# A Nanobody on a Receiver-Domain Helix: A Study in Interface Chemistry

The target is the cyclic-phosphate processing Receiver domain-containing protein from Erysipelotrichales; the sequence shown may be one domain of it.

Target sequence: MKKIFVDDKRTFSAAKKYGYNCVRTYQQCITLLSVFKDIDAINLDYDLGGEETGLDILIYMKQNNIKVREIYIHSTHLEGVKEMEKFIKYNFKDVDYLYCPYSE

Starting nanobody, numbered sequentially from its first residue: QVQLQESGGGSVQAGGSLKLSCAASGRIRSIDDIGWFRQAPGQDREFVATIDSGGSTAYADSVKGRFTISRDNAKNTGYLQMNSLKPEDTAVYYCAALVRLRGTPSPPKTYWGQGTQVTVSS

Backbone model:
């Protein structure tokens, strides 16, 4: 089961219980995506503390044909979430998507 | 244009320690991230640890507290210190590096090592 959770600050306790591989940065997430290429789920924040955002992760996934079954967004950055949702709707049409901003 | 060379694998008894190295060479401008992954016979490849250029680390739950990832940017080398080894740590260990090449604006690309065997006997 290959699941990726990315957040620069949030505790990973809940995500680890659900079997997520948890990383803090865009670069770490890209490494895992490039290694696995076919994943069951990804759960994204928008603001990752650096230049790149959760939207940049989605762009990487599309450009590199990363296979994903489920996409979650847990960010509270409303404008960034809107951008990511638009990208998902246009580029990941057969992927299950859920916005889940609850802190765990 | 980029080669990764793993070293430091071998056989050790349970409770023992090993230190893996991953030296990158070639047309390297910078390394955005270095990661270790492992694969045991008949199993899928699994994430072990990663360290980015700023020193931020992440670990698989199964190795946290026992393994320590580090890097030496001047040598373009990553390290994995593995302590308190268990038989279930037996696998081929692969390093991967997210590399920005010299002389090109291209996005960074991931390169792989050939793998090094780690065997932990009870």
């Amino acid at each position: 089961m290959k699941k990726i959770f990315v957040d620069d600050k949030r505790t990973f306790s809940a995500a680890k219980k659900y079997g997520y591989n948890c990383v803090r940065t865009y670069q770490q997430c890209i490494t895992l995506l490039s290694v696995f290429k076919d994943i069951d789920a990804i759960n994204l924040d928008y603001d990752l503390g650096g230049e790149e955002t959760g939207l940049d992760i989605l762009i990487y996934m599309k450009q590199n044909n990363i296979k994903v079954r489920e996409i979650y967004i847990h960010s509270t950055h409303l404008e960034g979430v809107k951008e990511m949702e638009k990208f998902i709707k246009y580029n990941f049409k057969d992927v299950d998507y859920l916005y889940c901003p609850y802190s765990e | 244009q980029v080669q990764l060379q793993e070293s430091g694998g071998g056989s050790v008894q349970a409770g023992g320690s090993l230190k893996l190295s991953c030296a990158a060479s070639g047309r390297i401008r910078s390394i955005d991230d270095i990661g270790w992954f492992r694969q045991a016979p008949g199993q899928d490849r699994e994430f072990v640890a990663t360290i980015d250029s700023g020193g931020s680390t992440a670990y698989a739950d199964s190795v946290k507290g026992r393994f320590t990832i580090s890097r030496d940017n001047a040598k373009n080398t990553g390290y994995l210190q593995m302590n308190s080894l268990k038989p279930e740590d037996t696998a081929v260990y692969y390093c991967a590096a997210l590399v920005r090449l010299r002389g090109t604006p291209s996005p960074p690309k991931t390169y792989w090592g050939q793998g090094t065997q780690v065997t932990v006997s009870s």

Structures and outcomes alike were computed: designs were ranked by how good their interfaces were predicted to be, not by measured affinity.

## Single positions across the three binding loops

The first step was the replacement D33→E in CDR1. In the starting design, binder D33 lay against target residues Q27 and Q28 and formed a hydrogen bond with target T31, all on one helix. The calculation strongly disfavored the change. The variant's placement on the target could not be predicted with confidence, so its contacts cannot be read. Glutamate keeps the negative charge but is longer, and the extra length probably suits this close-packed spot poorly. D33 stayed.

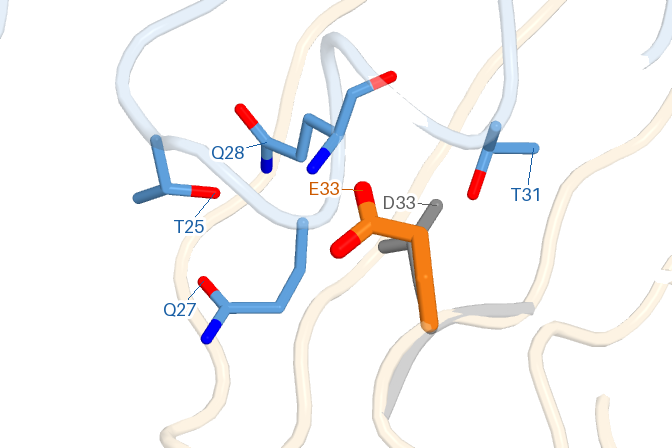
Close-up of D33→E near target residues T25, Q27, Q28 and T31, with the variant laid onto the earlier design's pose; the old side chain is gray, the new one orange and the target blue. In every panel, a dashed line is a polar contact in that particular model; a bond that most other predictions lack is treated as absent in the text.

The next step turned to the end of CDR2, with A58→P. The alanine's small side chain rested on target V23, a strand residue. The replacement was predicted to destabilize the complex by a wide margin, and the model did not settle on a dependable arrangement. Proline is bulkier than alanine and restricts the backbone, either of which could have disturbed this contact. The current lead was still the starting design.

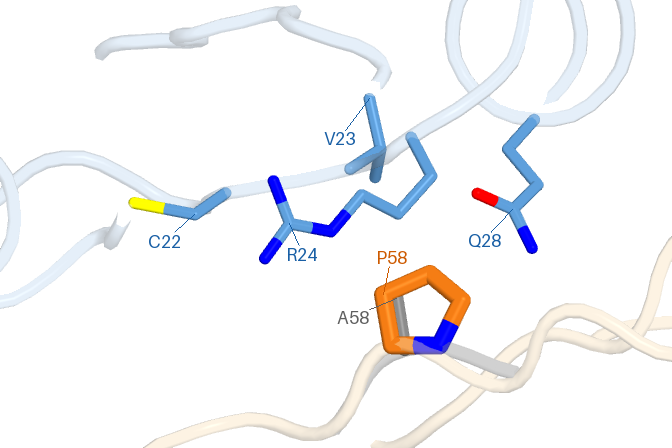
Close-up of A58→P beside target residues C22, V23, R24 and Q28, with the variant laid onto the earlier design's pose.

In CDR3, L98 packed against target Q27 and I30, covering a greasy patch of the helix. The replacement was L98→I, which has the same atoms in a different branching pattern. Even so, the calculation disfavored it heavily, and no reliable set of new contacts emerged. Since hydrophobicity hardly changes, the likelier issue is shape: isoleucine branches closer to the backbone. L98 was retained.

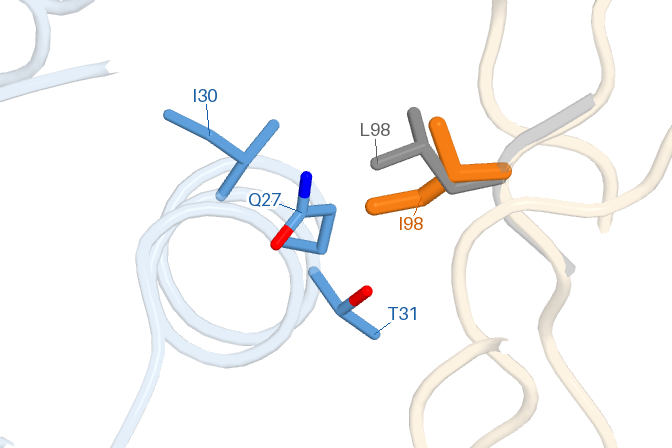
Close-up of L98→I near target residues Q27, I30 and T31, with the variant laid onto the earlier design's pose.

Attention returned to CDR1 with D32→S. Binder D32 sat against target Q27, next door to D33. Serine in its place was predicted to be strongly destabilizing, again without a trustworthy pose. Serine is shorter and uncharged, so it may offer Q27 less to rest on, though a single packing contact does not account for so large an effect. The current lead did not change.

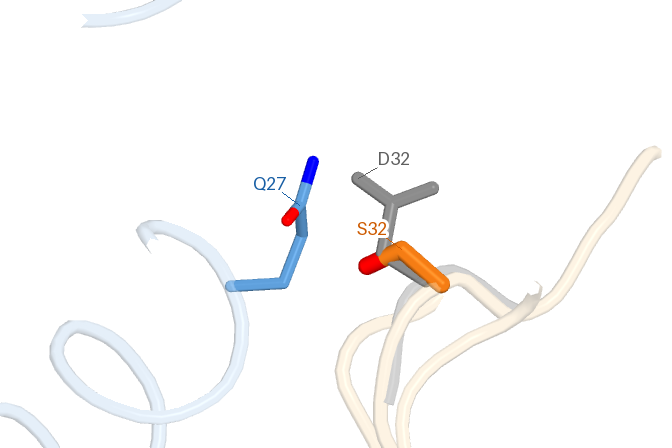
Close-up of D32→S beside target residue Q27, with the variant laid onto the earlier design's pose.

A second replacement at the CDR3 leucine followed, L98→Y, tested against the same contacts with target Q27 and I30. The complex was predicted to be much less stable, and the position of the binder became uncertain. Tyrosine is aromatic and larger, and it carries a polar hydroxyl; its bulk may not fit the space that leucine filled. L98 remained in place.

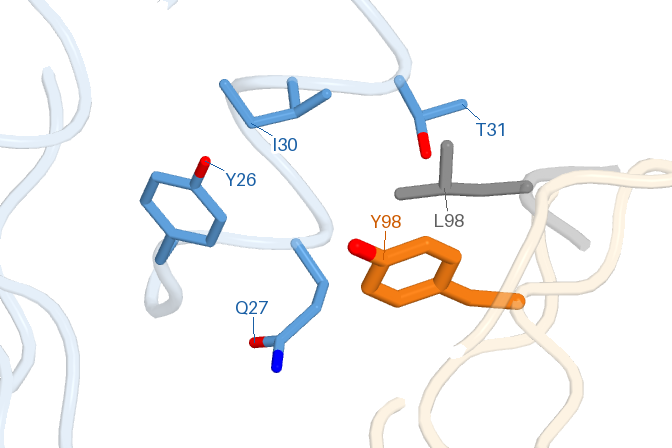
Close-up of L98→Y near target residues Y26, Q27, I30 and T31.

T50→Q was the next replacement, in CDR2, where T50 packed on target Q28. Glutamine could in principle have paired with another glutamine through its amide. The calculation nevertheless came out strongly against it, and the model gave no firm placement from which to judge such a pairing. The side chain is considerably longer than threonine's, and crowding is a reasonable suspicion. T50 was kept.

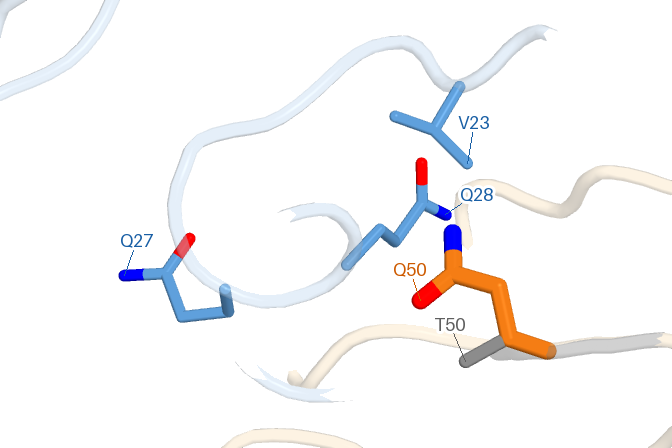
Close-up of T50→Q beside target residues V23, Q27 and Q28, with the variant laid onto the earlier design's pose.

## Several loops changed together

One step combined three replacements: D32→Q in CDR1, I51→Y in CDR2 and A96→F in CDR3. D32 packed on target Q27, while I51 only grazed target Q28 and A96 only grazed target V35. Together the three were predicted to destabilize the complex severely, and the modelled pose was not dependable. Two of them bring large aromatic rings to places with only light contact, which may have caused crowding, but the combination does not show which change mattered. None was carried forward.

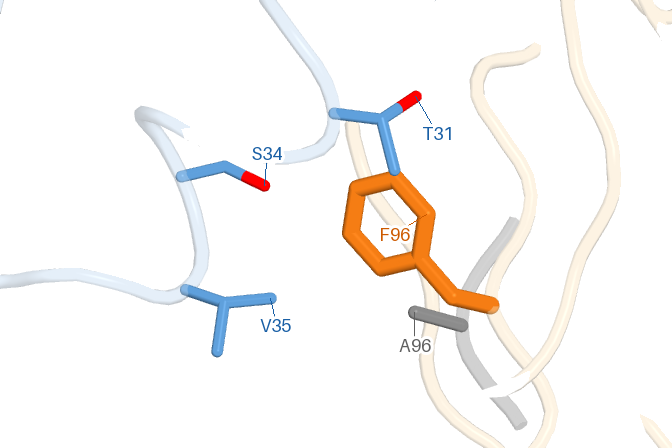
Close-up of A96→F, one of the three replacements, near target residues T31, S34 and V35.

Another combination stayed within CDR2: D52→W, S56→G and T57→Y. D52 made a hydrogen bond to target T25, S56 used its backbone to hydrogen-bond target Q28, and T57 lay at the edge of contact with Q28. This trio, too, was heavily disfavored, with no confident arrangement to inspect. Tryptophan cannot replace aspartate's charge, and that loss may have contributed, although the three effects cannot be separated. The current lead was still the starting sequence.

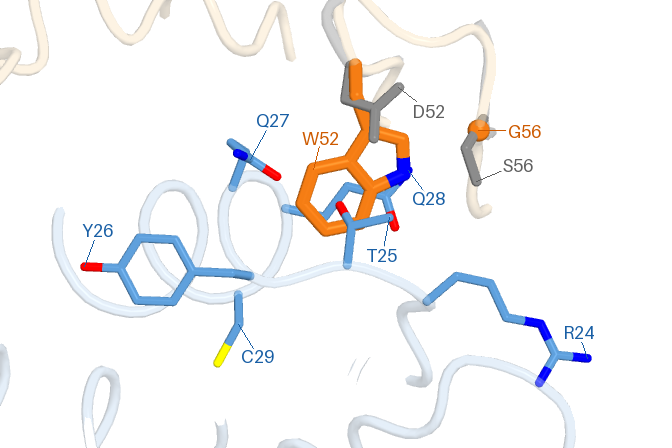
Close-up of D52→W and S56→G near target residues R24, T25, Y26, Q27, Q28 and C29, with the variant laid onto the earlier design's pose.

## CDR3 and the edge of CDR2

L98→E tested a charged side chain where leucine packed on target Q27 and I30. It was predicted to weaken the complex greatly, and the prediction left the binding pose unresolved. A negative charge beside the hydrophobic I30 is a plausible source of the penalty. With isoleucine, tyrosine and glutamate all ranked far below it, L98 stayed.

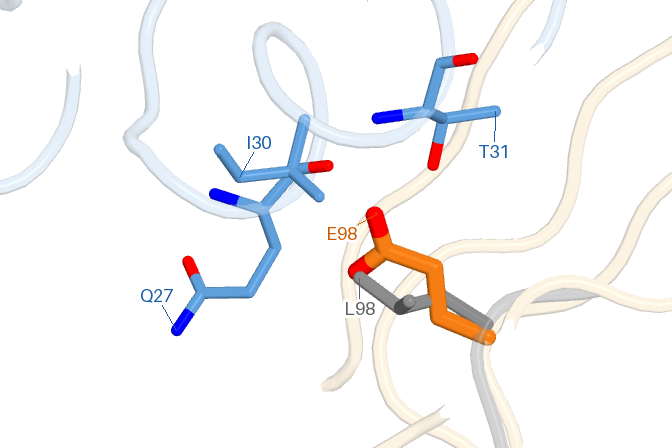
Close-up of L98→E near target residues Q27, I30 and T31, with the variant laid onto the earlier design's pose.

Farther along CDR3, T110 both packed on target S34 and hydrogen-bonded to it. The replacement T110→Y was strongly disfavored by the calculation, and the new side chain's contacts could not be assigned with any confidence. Tyrosine does have a hydroxyl, but it is much larger than threonine, so size is the likelier difficulty next to a small serine. T110 was left as it was.

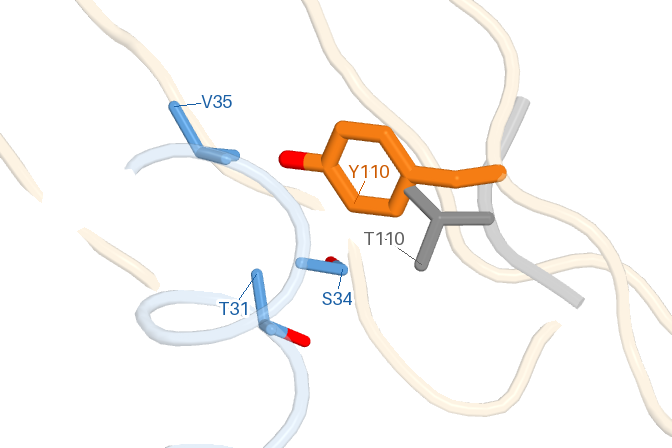
Close-up of T110→Y near target residues T31, S34 and V35.

The following step revisited the CDR2 alanine that rested on target V23, this time with A58→G. The predicted loss was again large, and the complex could not be placed securely. Glycine removes the methyl group that met V23 and also makes the backbone more flexible. Alongside the proline result, this suggests that alanine's size suits the position. A58 was retained.

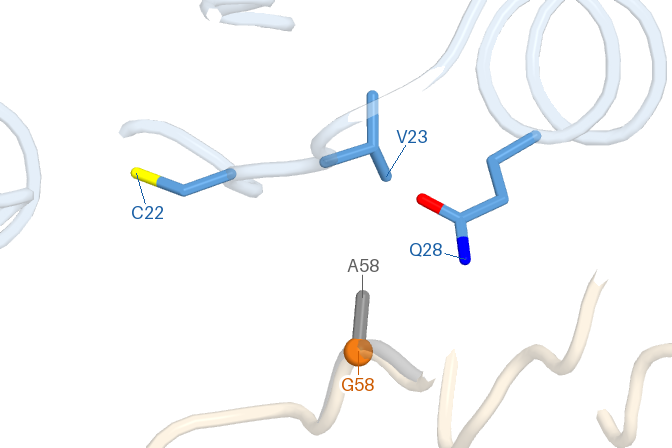
Close-up of A58→G beside target residues C22, V23 and Q28, with the variant laid onto the earlier design's pose.

The next replacement was T110→P, back at the CDR3 residue that packed on and hydrogen-bonded to target S34. The calculation favored it, and P110 became part of the current lead. In the new model proline still packed on S34, but the hydrogen bond was gone. Proline is compact and rigid, and a steadier loop may have offset the lost bond, though the contacts alone do not explain the gain.

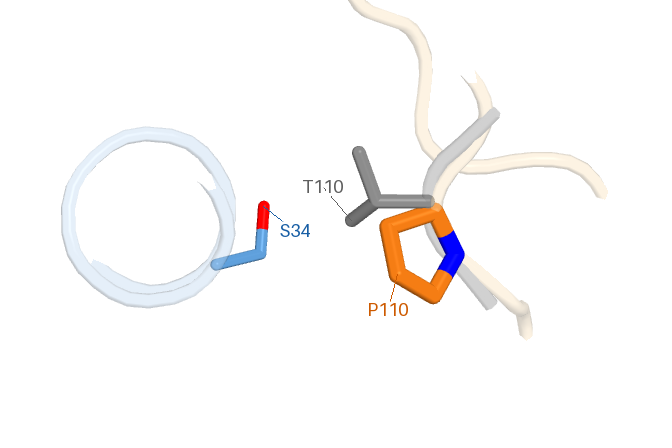
Close-up of T110→P beside target residue S34.

## CDR1 and CDR2 over the helix

With P110 in place, D33→L probed CDR1 again. D33 still packed on target Q27 and Q28 and hydrogen-bonded to T31. Leucine was predicted to be strongly destabilizing, and no stable picture of the interface resulted. It is close to aspartate in size but has no charge and cannot form a side-chain hydrogen bond, so it offers T31 no polar partner. D33 remained.

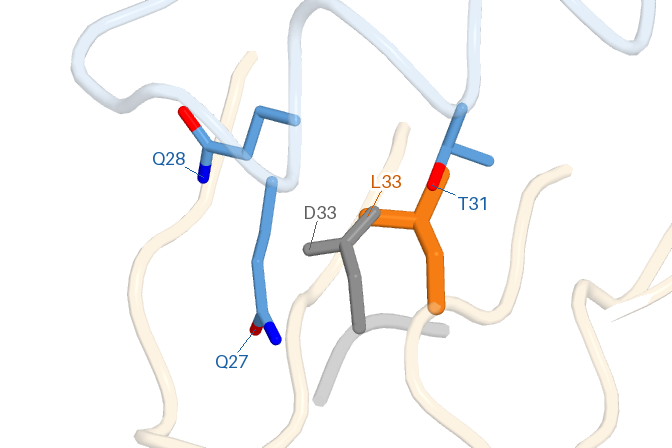
Close-up of D33→L near target residues Q27, Q28 and T31.

Three replacements then came together: D32→K and D33→N in CDR1, with S56→A in CDR2. The originals packed on target Q27 (D32), packed on Q27 and Q28 while hydrogen-bonding to T31 (D33), and made a backbone hydrogen bond to Q28 (S56). The set was disfavored by a large margin, and its pose was too uncertain to interpret. It removes both CDR1 negative charges and adds a positive one, a marked electrostatic change, but no single replacement can be blamed. All three were set aside.

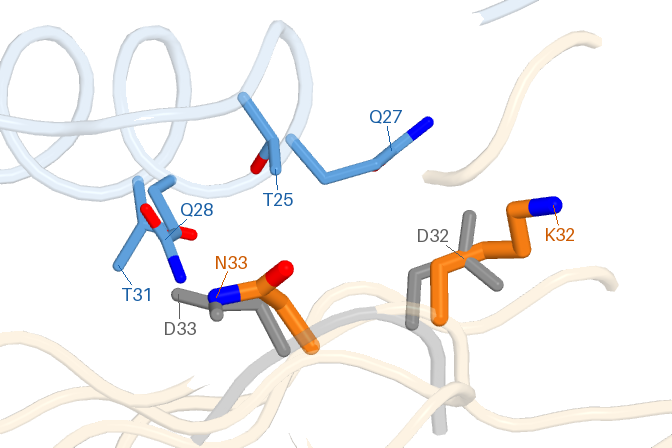
Close-up of D32→K and D33→N near target residues T25, Q27, Q28 and T31.

Another trio spanned the same two loops: D32→Y, T50→D and S56→I. D32 packed on target Q27, T50 lay lightly against Q28, T31 and L32, and S56 held Q28 through its backbone. Together they were predicted to be severely destabilizing, without a usable model of the new contacts. One possible factor is the charge that T50→D places near the hydrophobic L32, yet the other two changes could matter as much. The current lead still differed from the start only at P110.

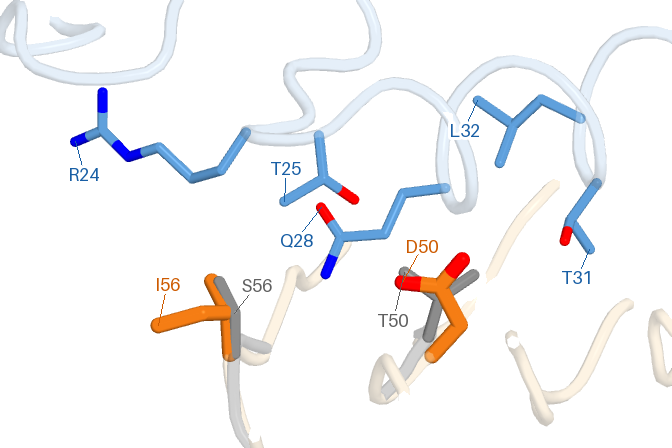
Close-up of T50→D and S56→I near target residues R24, T25, Q28, T31 and L32, with the variant laid onto the earlier design's pose.

S56→V was then tried alone. The serine's listed contact was its backbone hydrogen bond to target Q28. Valine was predicted to stabilize the complex, and V56 joined P110 in the current lead. The backbone hydrogen bond persisted, the new side chain packed on target R24 and T25, and nearby binder T50 gained a hydrogen bond to Q28. Valine's larger apolar surface probably accounts for the added packing.

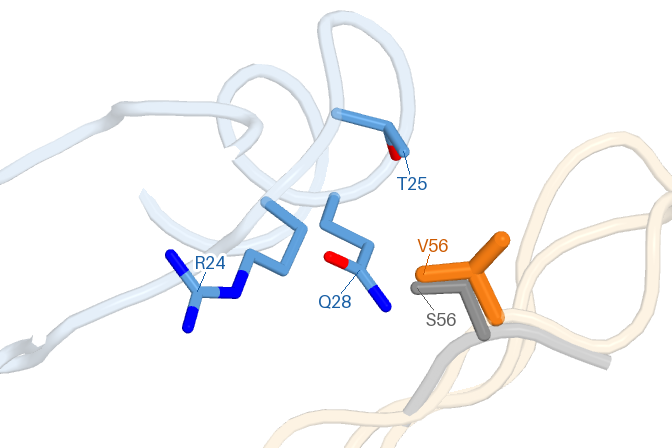
Close-up of S56→V near target residues R24, T25 and Q28.

## Loop positions away from the contact surface

S106→L changed a CDR3 residue with no steady contact to the target. The calculation saw essentially no difference, so S106 stayed in the current lead. The leucine made no steady contact either, which fits the neutral result.

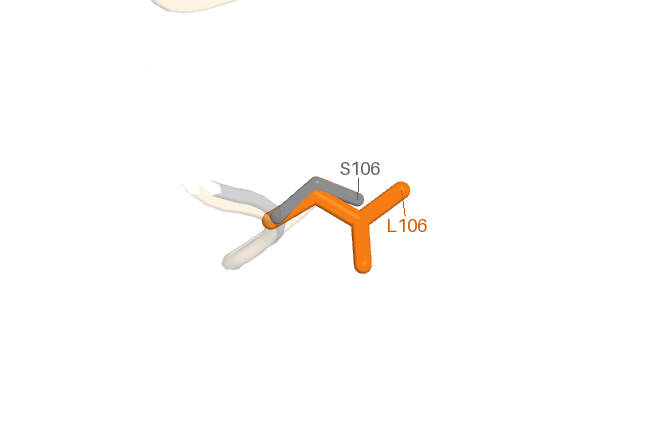
Close-up of S106→L, with no target residue near enough to be drawn.

The next step joined G55→D in CDR2 to T104→S and S106→L in CDR3. None of the three original residues had a steady target contact. The combination was favored by the calculation, and all three replacements were carried forward. None of the new side chains touched the target steadily; the gains lay elsewhere, with D33 now also packing on target T31, D52 packing on Q27, and S53 making a backbone hydrogen bond to Q27. The replacements may have acted indirectly through the loops, but the contacts do not show how. S106→L had been neutral alone, and the shares of the other two are unknown.

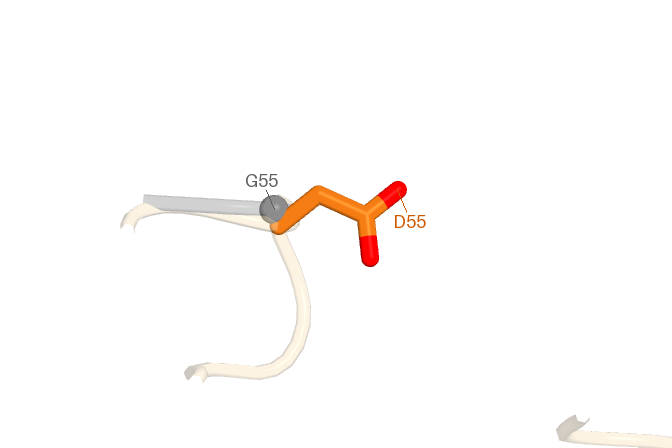
Close-up of G55→D, one of the three replacements, with no target residue near enough to be drawn.

This last variant was the best design overall, ranked far above the starting nanobody. It carries V56, P110, D55, S104 and L106.

Final nanobody: QVQLQESGGGSVQAGGSLKLSCAASGRIRSIDDIGWFRQAPGQDREFVATIDSGDVTAYADSVKGRFTISRDNAKNTGYLQMNSLKPEDTAVYYCAALVRLRGSPLPPKPYWGQGTQVTVSS

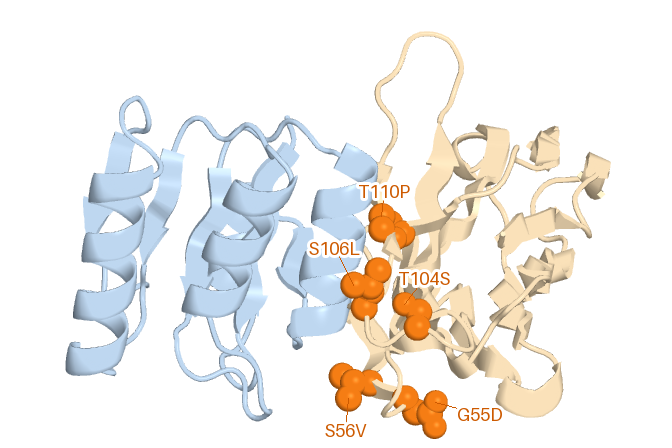
The whole final complex, with the target pale blue, the binder pale orange, and the side chains that differ from the start shown as orange spheres.

## What this target wants from a binder

The predictions favor a binder that reads the target's helix, from Q27 to F36, with a mix of short acidic, small and apolar side chains. In CDR1, position 33 favors aspartate: glutamate and leucine were each strongly disfavored alone, and asparagine fared badly only in company. Aspartate is also the safest choice at position 32, where serine alone was costly; glutamine, lysine and tyrosine were tested only in combinations.

In CDR3, position 98 calls for leucine against Q27 and I30, since a change of shape, added bulk and a charge were all heavily disfavored. Position 110, facing S34, favors compact proline over threonine and does not tolerate tyrosine in these models.

In CDR2, position 58 wants alanine's small methyl against V23, neither removed nor replaced by proline. Threonine at position 50 should be kept: glutamine was disfavored alone, and aspartate within a combination. Position 56 gains from valine, which packs on R24 and T25 while its backbone holds Q28; glycine, alanine and isoleucine appeared there only in disfavored groups, so their own effects remain open. D52, with its hydrogen bond to T25, is worth keeping, though its only replacement, tryptophan, was never isolated.

Framework residues F37 and F47 supply apolar packing around L32, and D61 forms a salt bridge with K16; none of them was varied, so their importance is inferred from contacts alone. Binder K64 places a like charge near K16, a possible weakness that was not tested. Residues outside the contact surface can still matter, as the joint change at 55, 104 and 106 suggests, but which of them helps is unresolved. Above all, the predictions advise against adding length, bulk or misplaced charge where a small or well-shaped side chain already meets the helix.